The target is a PEGA domain-containing protein from Myxococcota.

Target sequence: MPAPRPLQLASLRLFALLFALLPTACEVESAFARRAYLQMQIEPEHARVEIDERPSVSARLIREEPVELSVGKHVVTIRAEGYFPHDLLLDLPSGLTKVEVKLRELPP

Starting antibody Fv, numbered sequentially along each chain: VH: EVQLQQSGPELVKPGASVKISCKASGYTFTDHFMNWVKQSHGKNLEWIGLIYPGSGATRYNQKFKGKATLTVDKSSRTAYMELLSLTSEDSAVYYCARSRGSLFTPNVWGAGTTVTVSS VL: DIQMTQTTSSLSASLGDRVTISCRASQDIDDKLHWYQQKPDGTVNLLIFYTDWLQSGVPSRFSGSGSGTDYSLTISNLEQEDIATYFCQQGEDLPLTFGGGTKLEIK

A model of the two together, with the target as the first chain:
Amino acid sequence: MPAPRPLQLASLRLFALLFALLPTACEVESAFARRAYLQMQIEPEHARVEIDERPSVSARLIREEPVELSVGKHVVTIRAEGYFPHDLLLDLPSGLTKVEVKLRELPP
Amino acid sequence: EVQLQQSGPELVKPGASVKISCKASGYTFTDHFMNWVKQSHGKNLEWIGLIYPGSGATRYNQKFKGKATLTVDKSSRTAYMELLSLTSEDSAVYYCARSRGSLFTPNVWGAGTTVTVSS
Amino acid sequence: DIQMTQTTSSLSASLGDRVTISCRASQDIDDKLHWYQQKPDGTVNLLIFYTDWLQSGVPSRFSGSGSGTDYSLTISNLEQEDIATYFCQQGEDLPLTFGGGTKLEIK
């Protein structure tokens, strides 16, 4: 297993870096509490998902691996050829949110 | 960067028709509703209708049926609006505006095309 | 058709002020109320959608509130760039309809 960098000099540099980079306890908790994760199960599987202004990603990707987002409001638009697009207005809490969506087919 | 580039101003005579364009860039043209909006006297905004470029499906404000025709050219990523039988009441600025999805919220607007109908 | 009313057609305020612009729908629109800013040069930007959802890139001094038929846009810490006309729009039913606009001037 990798050797630690625990020499007295390394400890001093780590302490100085931690002191310089350490926010207050309140700031650390606030930043940590701002993490949300979104996982979606979407039909059809060839759908693509646009979150806010981000480039779209495949429905398969967001099914397998939750996307990290800020806590709070996000607009999610789901599109697939042959289906009506669907908008979701999500107000995400901290932690994992799982959503299931089934798109409506376009009429023939 | 999402952009809607509208054609230049039109000065036309009563009774004529005009076709104005809205070229889209920076997004997948067929995935978003395209709206058309009329602004009269620098104030009043009126929704003319929308087209879904992916299917060509349209919806019109009843007020503009027979006046406006919405089309798209997918290969050039361009939406068109044709105004027929022009009168002075058609003098206005016309905007194209893209919606995100089913929310019917035009979120990106073109710069507008001024149509002036003069006798 | 759903009629949208902005009874204040123009409004004058000082830099740094907090202003509130009202919009009323002729029927319940289920929070599907959107706000647009039109700059003097004609440029139109979405500010707020679905009552209180801030569009990406819009400063947090803009906020929205309301429900049912009564909605408001609030601008805090008014800045020179906020000189514009503000329109509400309902997205509940077609045809989409807009309020008459409220022109904001800074004295």

All structures here are computer models, and the effects on binding are predicted from them rather than measured.

Trial 1. With VL Y50H installed, the Fv is predicted to be a better binder. VL Y50, in CDR-L2, rests against target L89, and histidine does the same. The smaller ring may fit more comfortably, but the contacts do not explain the gain. This variant replaces the starting design as the reference, the best design so far, on which each new edit is made.

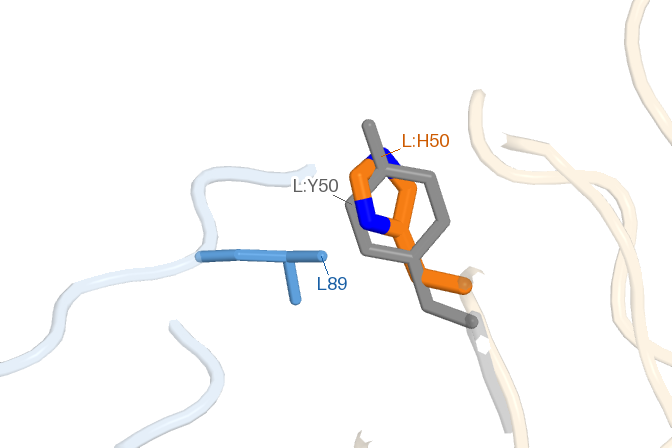
VL Y50H beside target L89, with the old side chain in gray, the new one in orange and the target in blue. These views use one predicted model apiece and draw its polar contacts as dashes; the text counts only contacts that most of the models share.

Trial 2. When VH R100H is introduced, the modelled complex is weaker. The CDR-H3 arginine forms a salt bridge with target E50, hydrogen-bonds to T77 and the backbones of E50 and D52, and lies against V75. Histidine only grazes target V75, T77 and D87. Shorter and mostly neutral, it probably lacks the reach and charge for this acidic patch. A new contact between VH Y52 and target L106 does not compensate, and arginine stays.

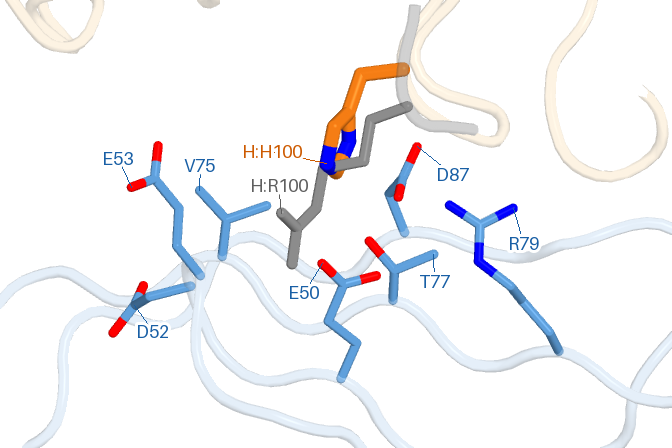
VH R100H among target E50, D52, E53, V75, T77, R79 and D87.

Trial 3. VH G101R on the target: a large predicted impairment. In the reference, the backbone of this CDR-H3 glycine hydrogen-bonds to target D87. With arginine, the complex cannot be modelled reliably, so there are no new contacts to interpret. The loop may have no room for a long side chain here. The edit is dropped.

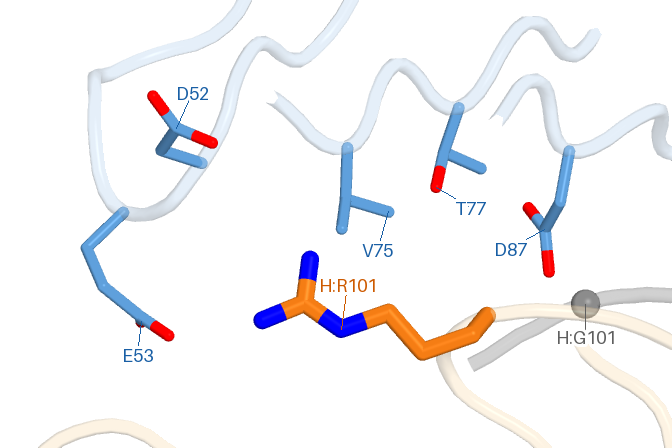
VH G101R with target D52, E53, V75, T77 and D87.

Trial 4. Introduced into the reference, VH G101K produces a large loss in predicted binding. Lysine might seem a natural partner for target D87, to which the glycine backbone bonds, yet no dependable binding arrangement emerges. As with arginine, the cost of fitting a side chain may outweigh any charge attraction. Glycine stays.

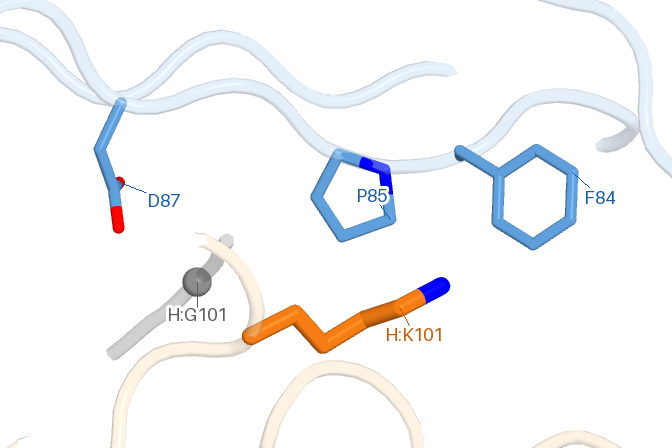
VH G101K with target F84, P85 and D87.

Trial 5. If VH L103Q is tested, it is expected to come out behind the reference. This CDR-H3 leucine hydrogen-bonds through its backbone to target D87 and sits against both D87 and L89. Glutamine keeps the D87 interactions but gives up L89, which suggests that the hydrophobic contact between the leucines matters. The reference is unchanged.

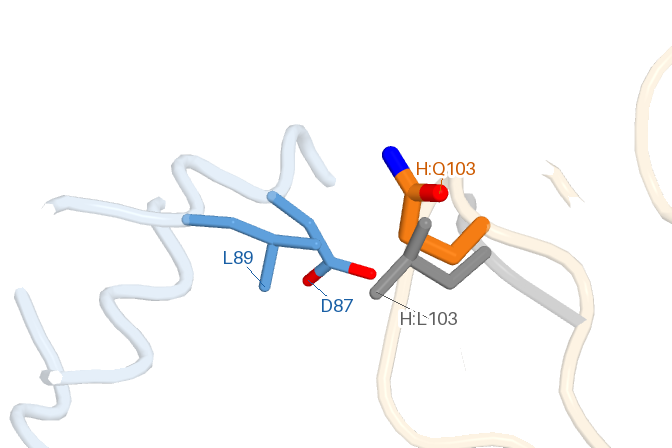
VH L103Q beside target D87 and L89.

Trial 6. The VL W53D variant is assessed here, and its computed binding is far weaker than that of the reference. The CDR-L2 tryptophan spreads across target strand residues K73, H74, L89 and L90. With aspartate, the placement of the Fv becomes uncertain. A small charged group probably cannot replace that broad ring, even with target K73 nearby. Tryptophan is retained.

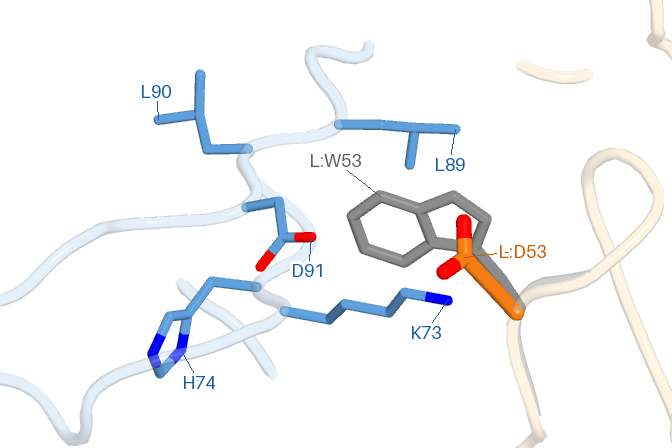
VL W53D, laid onto the earlier design's pose, with target K73, H74, L89, L90 and D91.

Trial 7. With VL W53E installed, the Fv is predicted to be a much poorer binder. Glutamate reaches farther than aspartate but likewise yields no trustworthy model of the complex. Both results fit a need for the tryptophan's cover over target K73, H74, L89 and L90, although neither separates losing the ring from adding a charge. The edit is discarded.

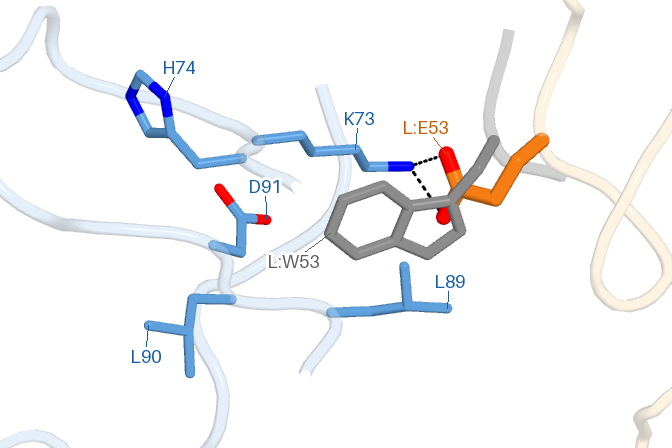
VL W53E with target K73, H74, L89, L90 and D91.

Trial 8. When VH S102D is introduced, the modelled complex is tighter. The CDR-H3 serine hydrogen-bonds only with target D87. Aspartate preserves that bonding and adds a backbone-to-backbone hydrogen bond with target P85, packing and a hydrogen bond with H86, and a salt bridge with R104. These additions appear to outweigh the nearby negative charge of D87. The variant becomes the reference.

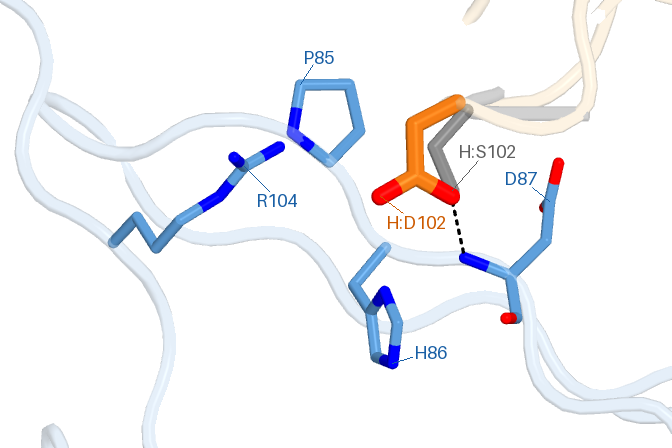
VH S102D among target P85, H86, D87 and R104.

Trial 9. VL F49I on the target: probably a wash, by prediction. The framework phenylalanine leans on target V75, whereas isoleucine only brushes V75 and L89. Meanwhile, VL W53 picks up contact with target D91. Either these changes offset each other or the phenyl ring contributes little. The reference keeps phenylalanine.

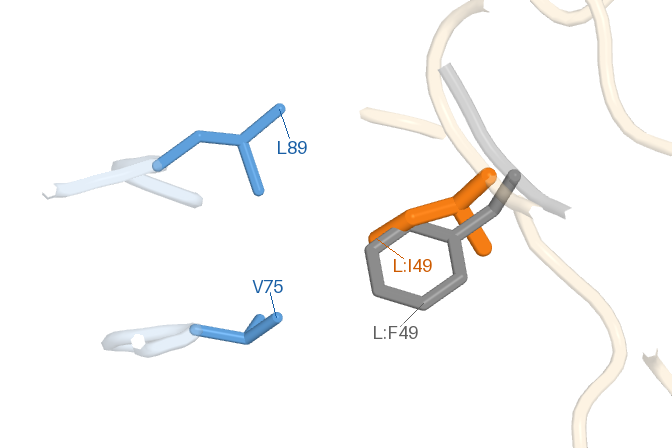
VL F49I beside target V75 and L89.

Trial 10. Introduced into the reference, VH D31R produces a large loss in computed binding. Both residues at this CDR-H1 position lie against target R79 and hydrogen-bond to it through their backbone. Arginine even adds a salt bridge to target E81, while VH H32 and VH R100 gain contacts with R79, so the contacts do not account for the loss. One possibility is that turning a negative charge positive beside R79 is costly. Aspartate stays.

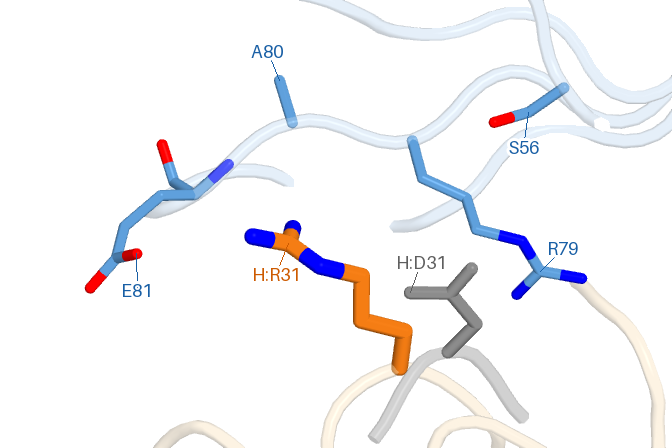
VH D31R with target S56, R79, A80 and E81.

Trial 11. If VH D102L is tested, it is expected to fall far behind the reference. Leucine touches target P85 and keeps the hydrogen bond from its own backbone to D87, but loses the aspartate's other polar links, including those to H86 and R104. Neighbouring VH G101 also loses its bond to target D87. The broken polar network probably explains the drop, despite new contacts from VH H32 to target R79 and VL D52 to target K73. The edit is not kept.

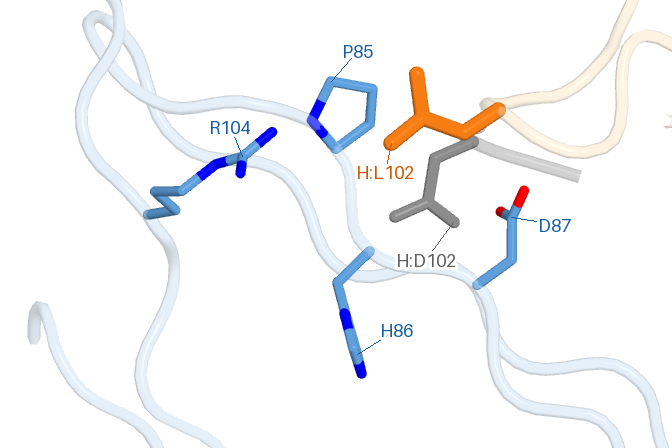
VH D102L among target P85, H86, D87 and R104.

Trial 12. The variant assessed here is VL H50Y, and its predicted binding is weaker than that of the reference. Either ring meets target L89, and restoring tyrosine adds target contacts at VH H32 and VH R100, so the cause remains unclear. The result agrees with trial 1, now with VH D102 present, and histidine is retained.

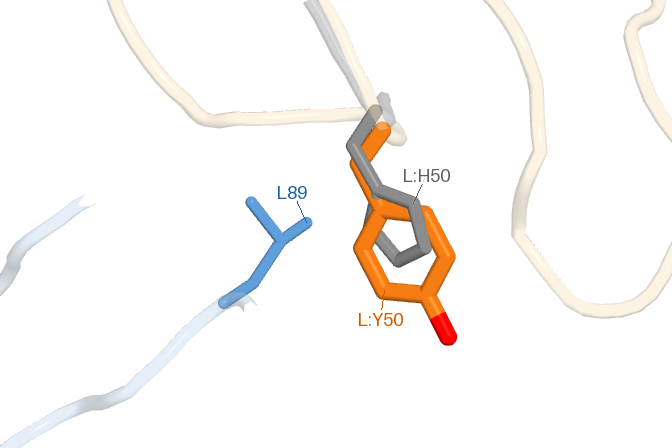
VL H50Y beside target L89.

Trial 13. With VH G101D installed, the Fv is predicted to be a far inferior binder. Where glycine offers a backbone hydrogen bond to target D87, aspartate leaves the binding geometry unresolved. Charge repulsion alone cannot explain this position, since arginine and lysine also fare badly. Tight space, or a backbone shape that favors glycine, would fit all three. The reference stands.

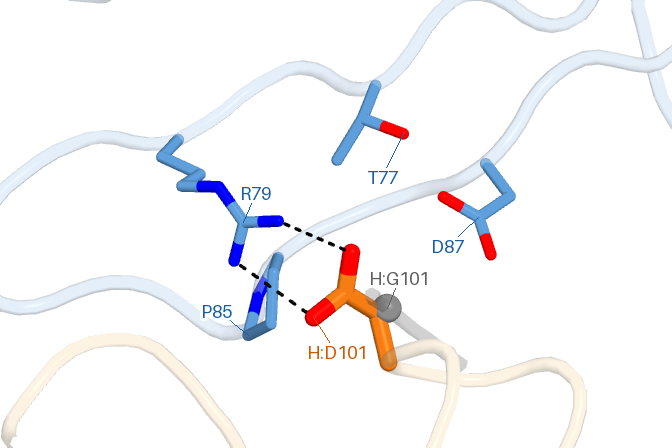
VH G101D with target T77, R79, P85 and D87.

Trial 14. When VH L103T is introduced, the computed complex is weaker. Threonine retains the leucine's interactions with target D87 and adds a hydrogen bond there, but no longer reaches L89. Extra target contacts at VH H32 and VH R100 do not make up the difference. Glutamine loses L89 too, supporting the inference that nonpolar packing is worth more here than added polarity. Leucine stays.

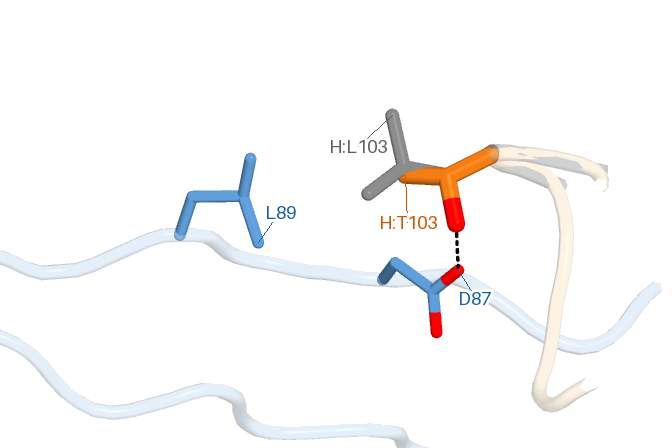
VH L103T beside target D87 and L89.

Trial 15. VH D102G on the target: a severe predicted impairment. Of the aspartate's network with target P85, H86, D87 and R104, only a backbone hydrogen bond to D87 survives. VH G101 loses its bond to D87 and VH R100 loses contacts with target E50, although VL D52 gains a salt bridge to target K73. As with leucine, the missing carboxylate is the likely cause, and glycine may also loosen the loop. Aspartate is retained.

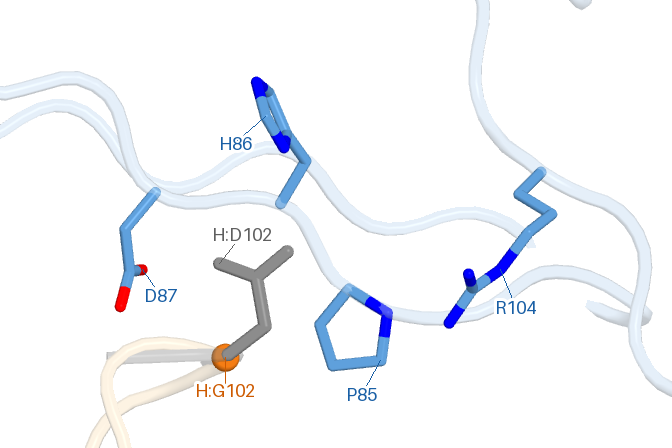
VH D102G among target P85, H86, D87 and R104.

Trial 16. Introduced into the reference, VH F104P produces a gain in predicted binding. The CDR-H3 phenylalanine only skims target D87, and proline makes no consistent target contact. The new contacts lie in CDR-H2, where VH Y52 now meets target F84 and L106, and VH S55 also meets L106. Proline may act indirectly, restraining CDR-H3 so that the neighbouring loop settles closer to the target. This variant becomes the reference.

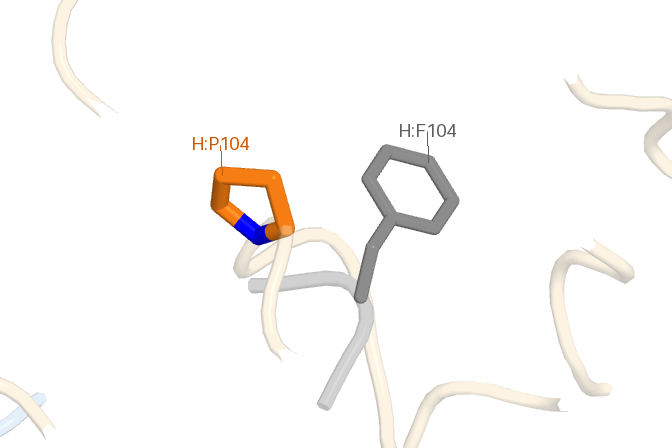
VH F104P, with no target residue close enough to be drawn.

The best design overall carries VL Y50H, VH S102D and VH F104P, and is predicted, with a confidently modelled interface, to bind far better than the starting Fv.

Final sequence: VH: EVQLQQSGPELVKPGASVKISCKASGYTFTDHFMNWVKQSHGKNLEWIGLIYPGSGATRYNQKFKGKATLTVDKSSRTAYMELLSLTSEDSAVYYCARSRGDLPTPNVWGAGTTVTVSS VL: DIQMTQTTSSLSASLGDRVTISCRASQDIDDKLHWYQQKPDGTVNLLIFHTDWLQSGVPSRFSGSGSGTDYSLTISNLEQEDIATYFCQQGEDLPLTFGGGTKLEIK

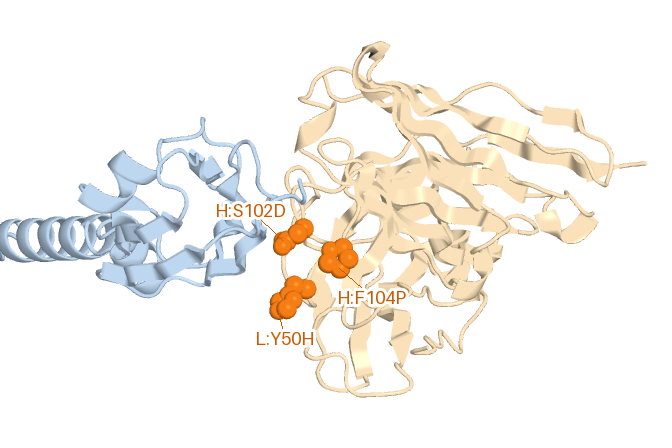
The whole final complex, with the target in pale blue, the binder in pale orange and the side chains changed from the start as orange spheres.

The predictions favor an interface carried by CDR-H3 and CDR-L2. In CDR-H3, they favor a long, positive arginine at VH 100 for target T77 and the acidic stretch from E50 to E53, glycine at VH 101, aspartate at VH 102 for polar bonds around target H86 and D87, and a nonpolar leucine at VH 103 that reaches target L89. Proline is preferred to phenylalanine at VH 104, perhaps for loop shape. In CDR-L2, they favor a broad tryptophan at VL 53 across target K73, H74, L89 and L90, and histidine over tyrosine at VL 50. Nearby VL 49 accepts either phenylalanine or isoleucine.

The same predictions argue against arginine in place of aspartate at VH 31 beside target R79, histidine at VH 100, either charge at VH 101, loss of the carboxylate at VH 102, polar replacements at VH 103 and acids at VL 53.